Side-chain replacements in a nanobody designed against a Ferrimonas DUF2750 protein

The starting design was a 119-residue nanobody that sat on an acidic, loop-rich face of a DUF2750 domain-containing protein from Ferrimonas. Every structure and effect described here came from a model's prediction of the interface, and none was measured.

Target sequence: MSDNPIQPEIRAFIDAVTESGQIWALSAGDDWVVVDSAEFEETDALPLFSSEAGAKAICQDEWAEYVPTAIPVAEFFDSWLESLSEDQVVVGIDWDPSLEGVEIDPFELAKLMADKEV

Starting nanobody: QVQLVESGGGVVQPGRSLRLSCAASGFTRDIGIMGWYRQAPGKQRELVAYIRIRRGSTRYADSVKGRFTISRDNSKNTMYLQMNSLKPEDTAVYYCARALSLRSPHVYWGQGTQVTVSS

A model of the two together, with the target as the first chain:
Amino acid sequence: MSDNPIQPEIRAFIDAVTESGQIWALSAGDDWVVVDSAEFEETDALPLFSSEAGAKAICQDEWAEYVPTAIPVAEFFDSWLESLSEDQVVVGIDWDPSLEGVEIDPFELAKLMADKEV
Amino acid sequence: QVQLVESGGGVVQPGRSLRLSCAASGFTRDIGIMGWYRQAPGKQRELVAYIRIRRGSTRYADSVKGRFTISRDNSKNTMYLQMNSLKPEDTAVYYCARALSLRSPHVYWGQGTQVTVSS
């Protein structure tokens, strides 16, 4: 992974959220849903989605109580990144309903999103 | 309608063994943490051991290291606690627990199973 180009899943996520201006996460009351990271020890993962439909697709069965919630991209950059890093939280990118998929460091994601093609 | 059901508790003499089981139902995703907690009379509930569902890694309280082994049978959606060399201080109600992460405020609990170690 570190030796390859940007993963297609991450590129698709970046393109979609850059166009819409919104990132979707899941809320449970006053809390954001995080899960135990599949890839990293002592780390939680925050599932993020590029669309409401993608977020809603995983809110079934025992997860039906969670609410897809939009976060403006600017707010994510301005308010979330440092806290996620300090709290040892990585982000999951557009996971399917099996909750398998790519995890990435929030600052690495922000760097990729800030890069521009001219 | 998620449910955790413990079994395998009982009364045994010091030095003997017991195996606790926790059957999980209603969970559709293999994600998060499962573990055992215990609460002795007059004490706070304490972590005994946990297993990370996806990674399989385990952690134990210092008081049980080398005597207790946690494991999970993925095909049966069942977690086990093998308790060897039992001591009177292991006497407690043992609870199965499951959560999405170690930090999750939302923990699913079983009803508990009594383990009594007495001579």

Residues are numbered sequentially along each chain, not by an antibody scheme. The nanobody's CDR1 lay against target Asp61, Glu62, Val35 and Leu99. From CDR2, Arg52, Arg54 and Arg55 reached toward the target stretch between Asp36 and Glu41. In CDR3, Leu100 rested among target Val35, Trp63 and Tyr66, while Arg103 paired with target Asp44. In each round a script made replacements in the best design so far, called the parent.

The first round made Thr28Val in CDR1. The threonine lay against target Asp61 and hydrogen-bonded to target Glu62 through both backbone and side chain. When the variant was scored, the predicted verdict was strongly detrimental. Valine kept the Asp61 contact and the backbone bond, and binder Arg29 added a backbone bond to Glu62, but the side-chain bond was gone. Valine has nearly the shape of threonine, with a methyl in place of the hydroxyl, so the missing hydroxyl was the likely cause.

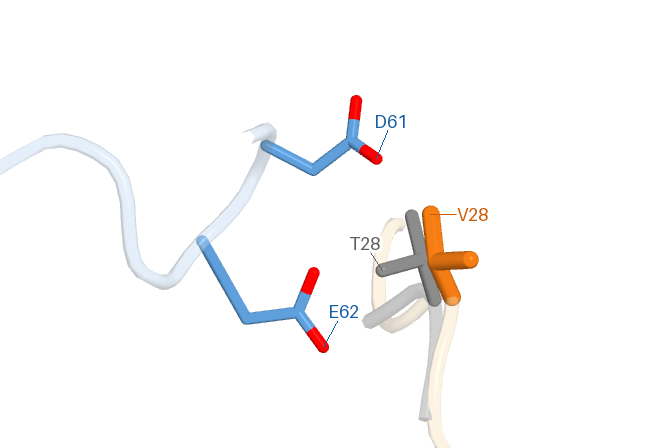
Thr28Val beside target Asp61 and Glu62, with the old side chain in gray, the new one in orange and target residues in blue. Throughout, dashed lines are the polar contacts of just the one model drawn; the text goes by what most predictions agree on, which may be fewer bonds.

The second round tried Thr28Tyr + Ile33Arg, changing the same threonine and a CDR1 isoleucine that touched target Asp36. Against the parent, the predicted binding outcome was a large loss. The model could not place this variant reliably, so there were no new contacts to read. Tyrosine probably held its hydroxyl too far out to mimic threonine, but the arginine could also have been responsible.

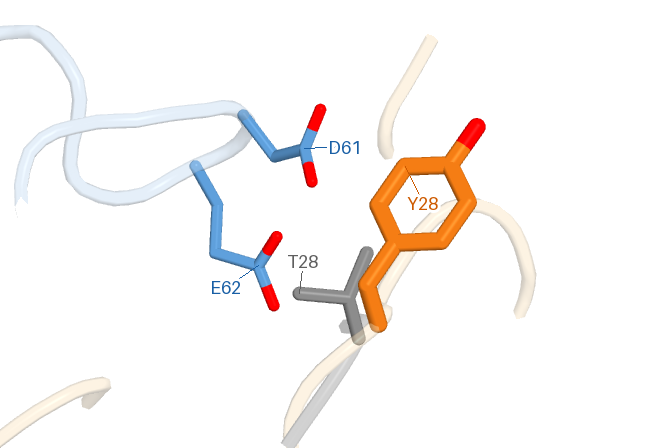
Thr28Tyr with target Asp61 and Glu62.

The third round made Arg29Ile + Ser101Gly. Binder Arg29 hydrogen-bonded to the target backbone at Ile58 and Pro97 and leaned on Leu99, while binder Ser101 touched target Val35. With both replacements in place, predicted binding stayed about level, and the parent was kept. Ile29 lay against target Trp63 and Leu99 and made a backbone bond to Glu62, whereas Gly101 only grazed the target. Binder Leu102 and Arg103 gained backbone bonds to target Asp44, although Arg103 lost its salt bridge there. Gains and losses may have cancelled.

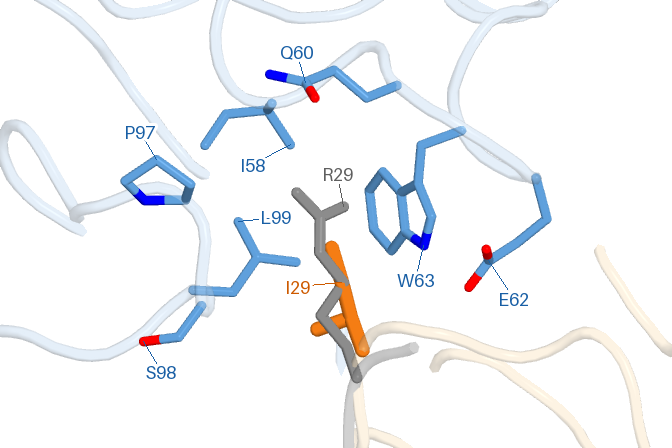
Arg29Ile among target Ile58, Glu62, Trp63, Pro97 and Leu99.

The fourth round tested Arg29Tyr + Ile33Tyr, replacing the arginine that bridged target Ile58 and Pro97 and the isoleucine beside target Asp36. The model judged the pair strongly detrimental and found no dependable binding position. Two bulky rings may have been hard to accommodate in CDR1, though neither was tested alone.

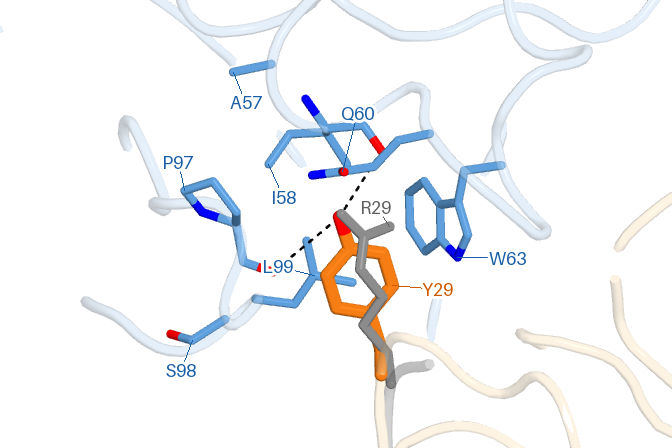
Arg29Tyr among target Ile58, Trp63, Pro97 and Leu99.

The fifth round made Ile31Val, shortening a CDR1 side chain that touched target Val35 and Leu99. The computed outcome relative to the parent was a gain, and this variant became the new parent. Valine kept both contacts, while binder Gly32 gained a backbone bond to target Asp36 and binder Arg29 settled against target Ile58. Binder Arg52 now touched target Glu42 but lost its salt bridges to Asp36 and Glu41, and binder Ile33 left Asp36. Removing one carbon plausibly let the loop seat more closely without giving up its hydrophobic contacts.

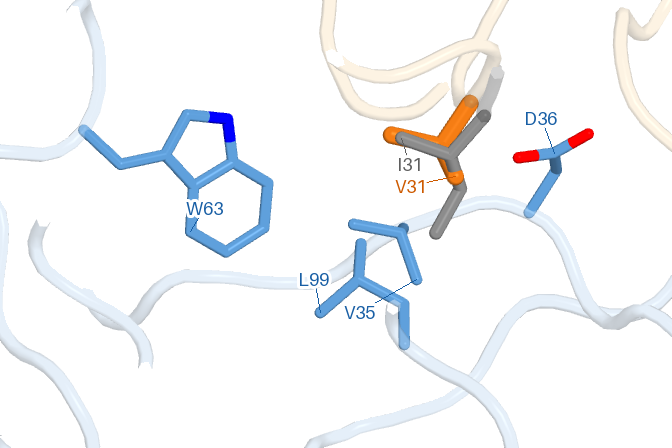
Ile31Val with target Val35, Asp36, Trp63 and Leu99.

The sixth round made Leu100Val in CDR3. The leucine touched target Val35, Trp63 and Tyr66 and shared a main-chain hydrogen bond with target Asp36. With valine in place, modelled binding held roughly level, and the replacement was not carried forward. Val100 retained only the Trp63 contact, and binder Arg103 no longer rested on target Asp87. The contacts did not explain why this cost so little.

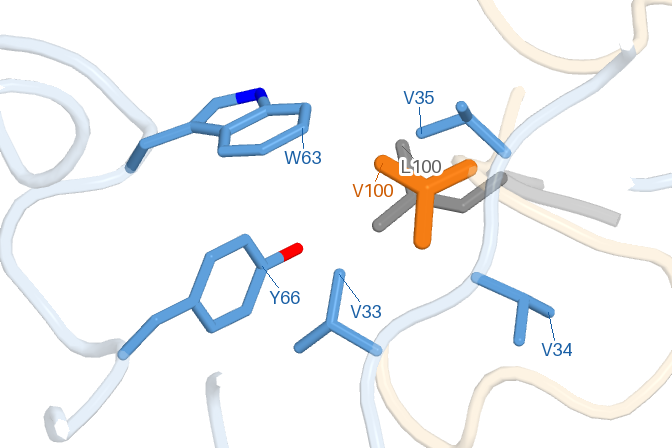
Leu100Val with target Val33, Val35, Trp63 and Tyr66.

The seventh round tried Arg54Tyr + Leu100Ile. In this parent, binder Arg54 formed a salt bridge with target Asp36, bonded to the target backbone at Asp36 and Leu99, and touched Ala38. Leu100 sat on its hydrophobic patch as before. The predicted verdict was strongly detrimental, and the variant had no well-defined placement. Since position 100 had tolerated valine, which branches like isoleucine, suspicion fell mainly on losing the arginine's charge and hydrogen bonds, although the pair could not prove it.

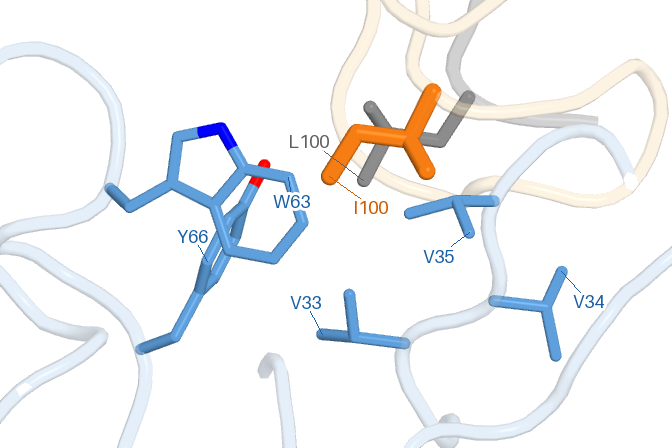
Leu100Ile with target Val33, Val35, Trp63 and Tyr66.

The eighth round made Arg29Leu alone. The arginine still bonded to the target backbone at Ile58 and Pro97, and it lay along Ile58, Trp63 and Leu99. Compared with the parent, the expected result for binding was a large loss, with no trustworthy model of the complex. A leucine side chain cannot donate those hydrogen bonds, but neither could the isoleucine tolerated in the third round. That variant also carried Gly101 and Ile31, so side-chain shape or the surrounding sequence may have made the difference.

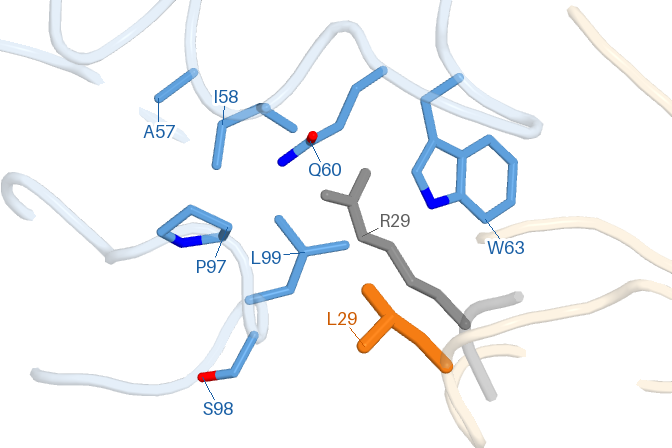
Arg29Leu among target Ile58, Trp63, Pro97 and Leu99.

The ninth round made Ser101Asn, at a CDR3 serine that now touched target Val34. With asparagine in place, predicted binding rose, and the replacement joined Val31 in the parent. Asn101 hydrogen-bonded to the backbone of Val34, presumably because its longer amide side chain reached a partner that serine did not. This apparently outweighed binder Leu100 losing its contact with target Val35 and its bond to Asp36, and binder Thr28 fitting less snugly against target Glu62.

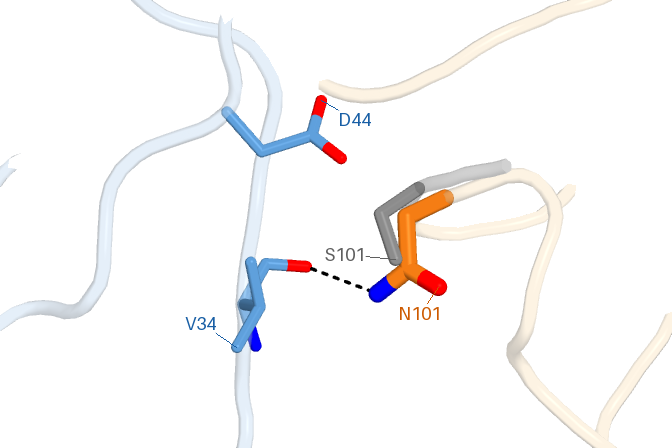
Ser101Asn with target Val34 and Asp44.

The tenth round tested Met34Glu + His106Arg. Binder Met34 had no consistent contact with the target, and His106 in CDR3 only brushed target Ala28. The model rated the pair beneficial, and both were carried forward. Arg106 formed a salt bridge with target Glu65, binder Leu100 regained target Val35, and binder Glu34 remained out of steady contact. The new charge pair offered the simplest explanation, but no variant separated it from an indirect effect of Glu34.

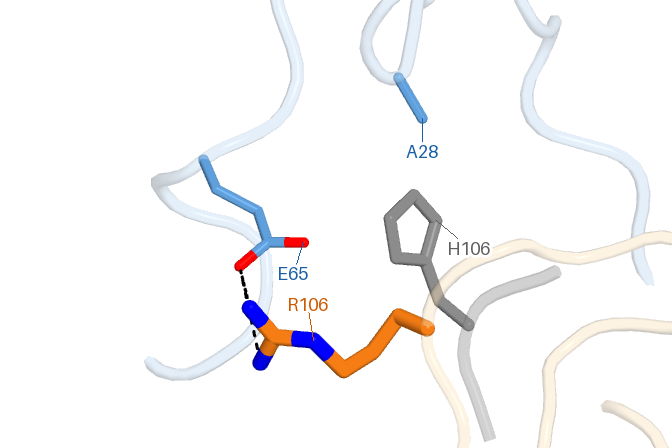
His106Arg with target Ala28 and Glu65.

The eleventh round made Arg54Lys, keeping a positive charge on the residue that engaged target Asp36, Ala38 and Leu99. Relative to the parent, the predicted outcome was a loss. Lysine preserved the hydrogen bonds to the target backbone and also touched Ser37, but it formed no salt bridge with Asp36. Binder Arg52 and Ser57 lost their hold on target Glu42, and new contacts at target Glu62 did not compensate. The site seemed to favor the reach and geometry of arginine's flat guanidinium group over charge alone.

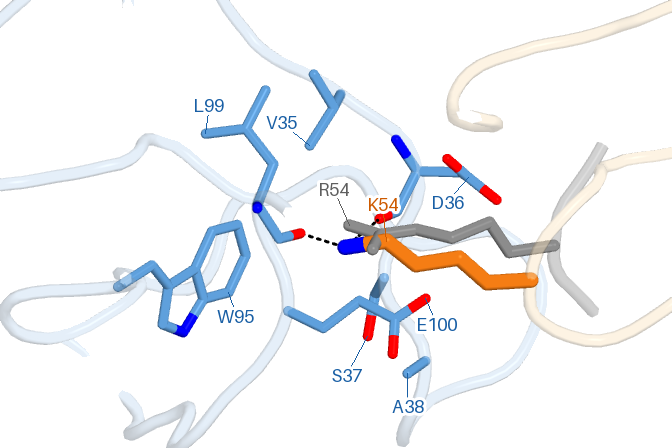
Arg54Lys among target Asp36, Ser37, Ala38 and Leu99.

The twelfth round made Arg59Tyr, at a CDR2 residue that only just reached target Glu42. With tyrosine there, computed binding fell. Tyr59 found no lasting contact, although binder Val2 came to rest on target Glu62. Direct contacts explained little here. The arginine may have contributed longer-range attraction to the acidic surface.

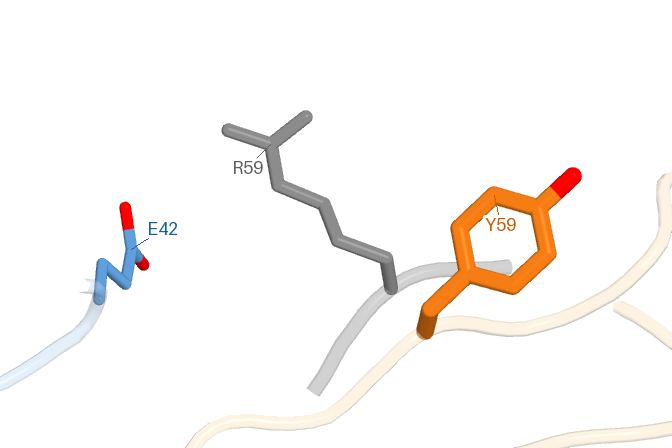
Arg59Tyr with target Glu42.

The thirteenth round tried Arg54Gln + Arg55Tyr. Binder Arg54 paired with target Asp36, while Arg55 lay along target Ala38 and Glu39 and formed a salt bridge with Glu41. The computed verdict was strongly detrimental, and the nanobody's position became uncertain. Both new side chains could form hydrogen bonds, but neither was charged, so the likely cost was the removal of neighboring salt bridges.

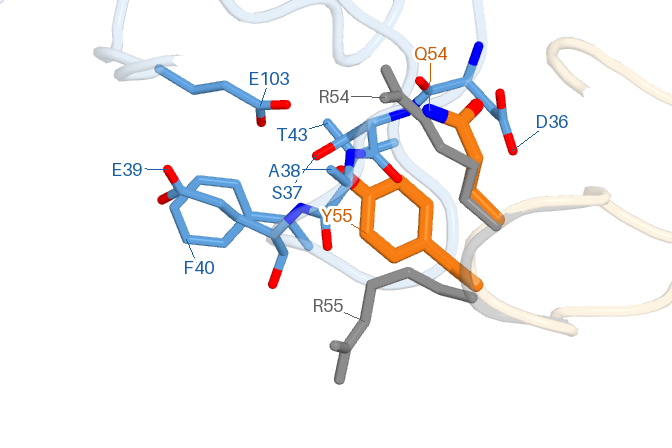
Arg54Gln + Arg55Tyr, laid onto the parent's pose, with target Asp36, Ala38, Glu39 and Phe40.

The fourteenth round made Ile53Thr in CDR2, where the isoleucine met the target only through a backbone hydrogen bond to Asp36. Set against the parent, the modelled outcome was a large loss. Thr53 had no stable target contact, and binder Leu100, on another loop, lost target Val33 and Tyr66. The isoleucine side chain may have braced the loops from within the nanobody, which would explain how it mattered without touching the target itself.

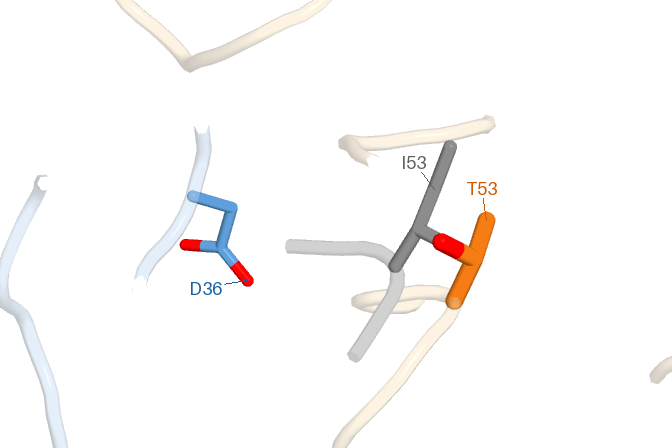
Ile53Thr with target Asp36.

The fifteenth round tested Arg52Ser + Arg54Ser. Binder Arg52 touched target Asp36 and Glu42 and by now formed a salt bridge with Asp44, while Arg54 held target Asp36. With the serines in place, predicted binding fell sharply, and no reliable arrangement emerged. Short, neutral side chains probably could neither reach nor balance these carboxylates, though each replacement's share was unknown.

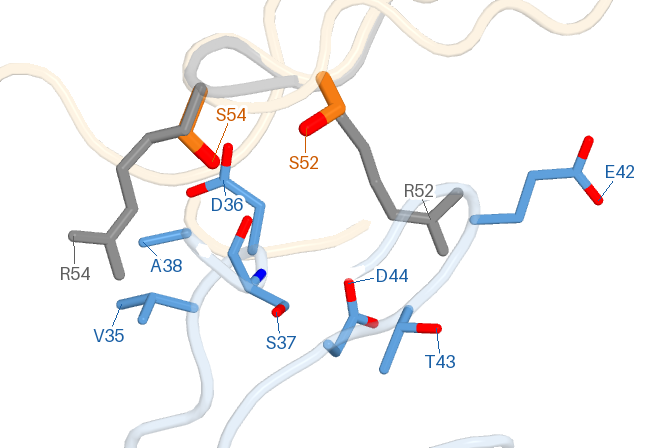
Arg52Ser + Arg54Ser, laid onto the parent's pose, with target Asp36, Ala38, Glu42 and Asp44.

The sixteenth round made Arg55Gly + Leu100Pro. The arginine paired with target Glu41, and the leucine lay on target Val33, Val35, Trp63 and Tyr66. The model scored the variant as strongly detrimental. Gly55 merely skimmed target Asp36 and Ser37, Pro100 scarcely met Val34 and Val35, and binder Ser57 no longer rested against target Glu42. Losing a salt bridge and hydrophobic contacts together was the likely cause, and glycine's flexibility or proline's rigidity may also have disturbed the loops.

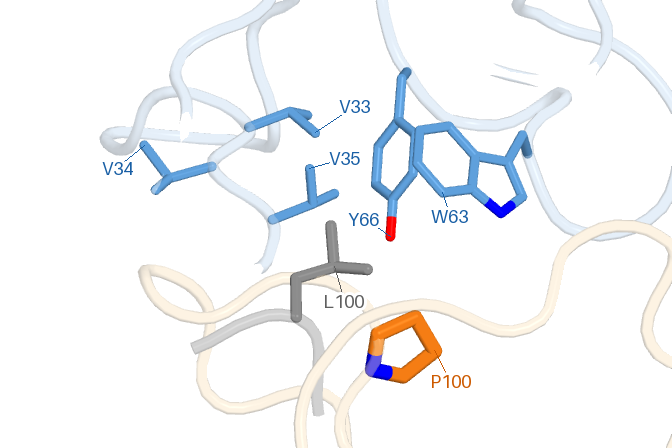
Leu100Pro with target Val33, Val35, Trp63 and Tyr66.

The best design overall came from the tenth round and carried Ile31Val + Met34Glu + Ser101Asn + His106Arg. It was predicted to bind far better than the starting design, and its interface was modelled with confidence.

Final nanobody: QVQLVESGGGVVQPGRSLRLSCAASGFTRDVGIEGWYRQAPGKQRELVAYIRIRRGSTRYADSVKGRFTISRDNSKNTMYLQMNSLKPEDTAVYYCARALNLRSPRVYWGQGTQVTVSS

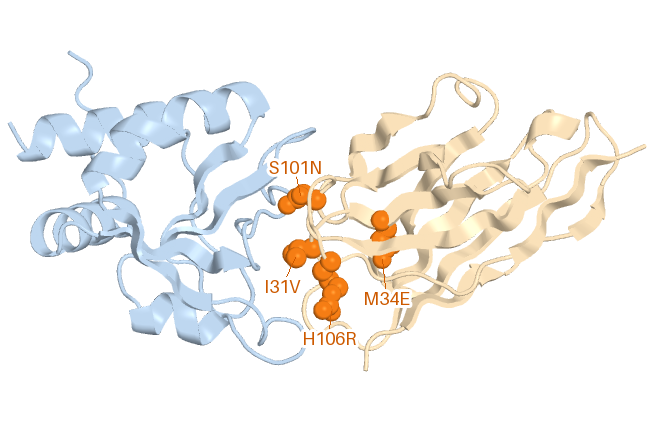
The whole final complex, with the target in pale blue, the nanobody in pale orange and the side chains that differ from the start as orange spheres.

Taken together, the predictions favored a binder that met this target's acidic loops with arginines: at 52 for target Asp44, at 54 for Asp36, at 55 for Glu41 and probably at 106 for Glu65, with another at 59 near the rim. The evidence was clearest at 54, where even lysine fell short. They also favored a small hydroxyl-bearing residue at 28 for target Glu62, and asparagine at 101 for the backbone of target Val34. The target's hydrophobic surface around Val35, Trp63, Tyr66 and Leu99 suited valine at binder position 31 and leucine or valine at 100. Arginine remained the dependable choice at 29, although isoleucine was tolerated in one pairing. The predictions argued against removing positive charge from CDR2, dropping the hydroxyl at 28, and placing leucine at 29 or polar threonine at 53. On the evidence of paired replacements only, they also disfavored crowding CDR1 with bulky side chains and combining glycine at 55 with proline at 100.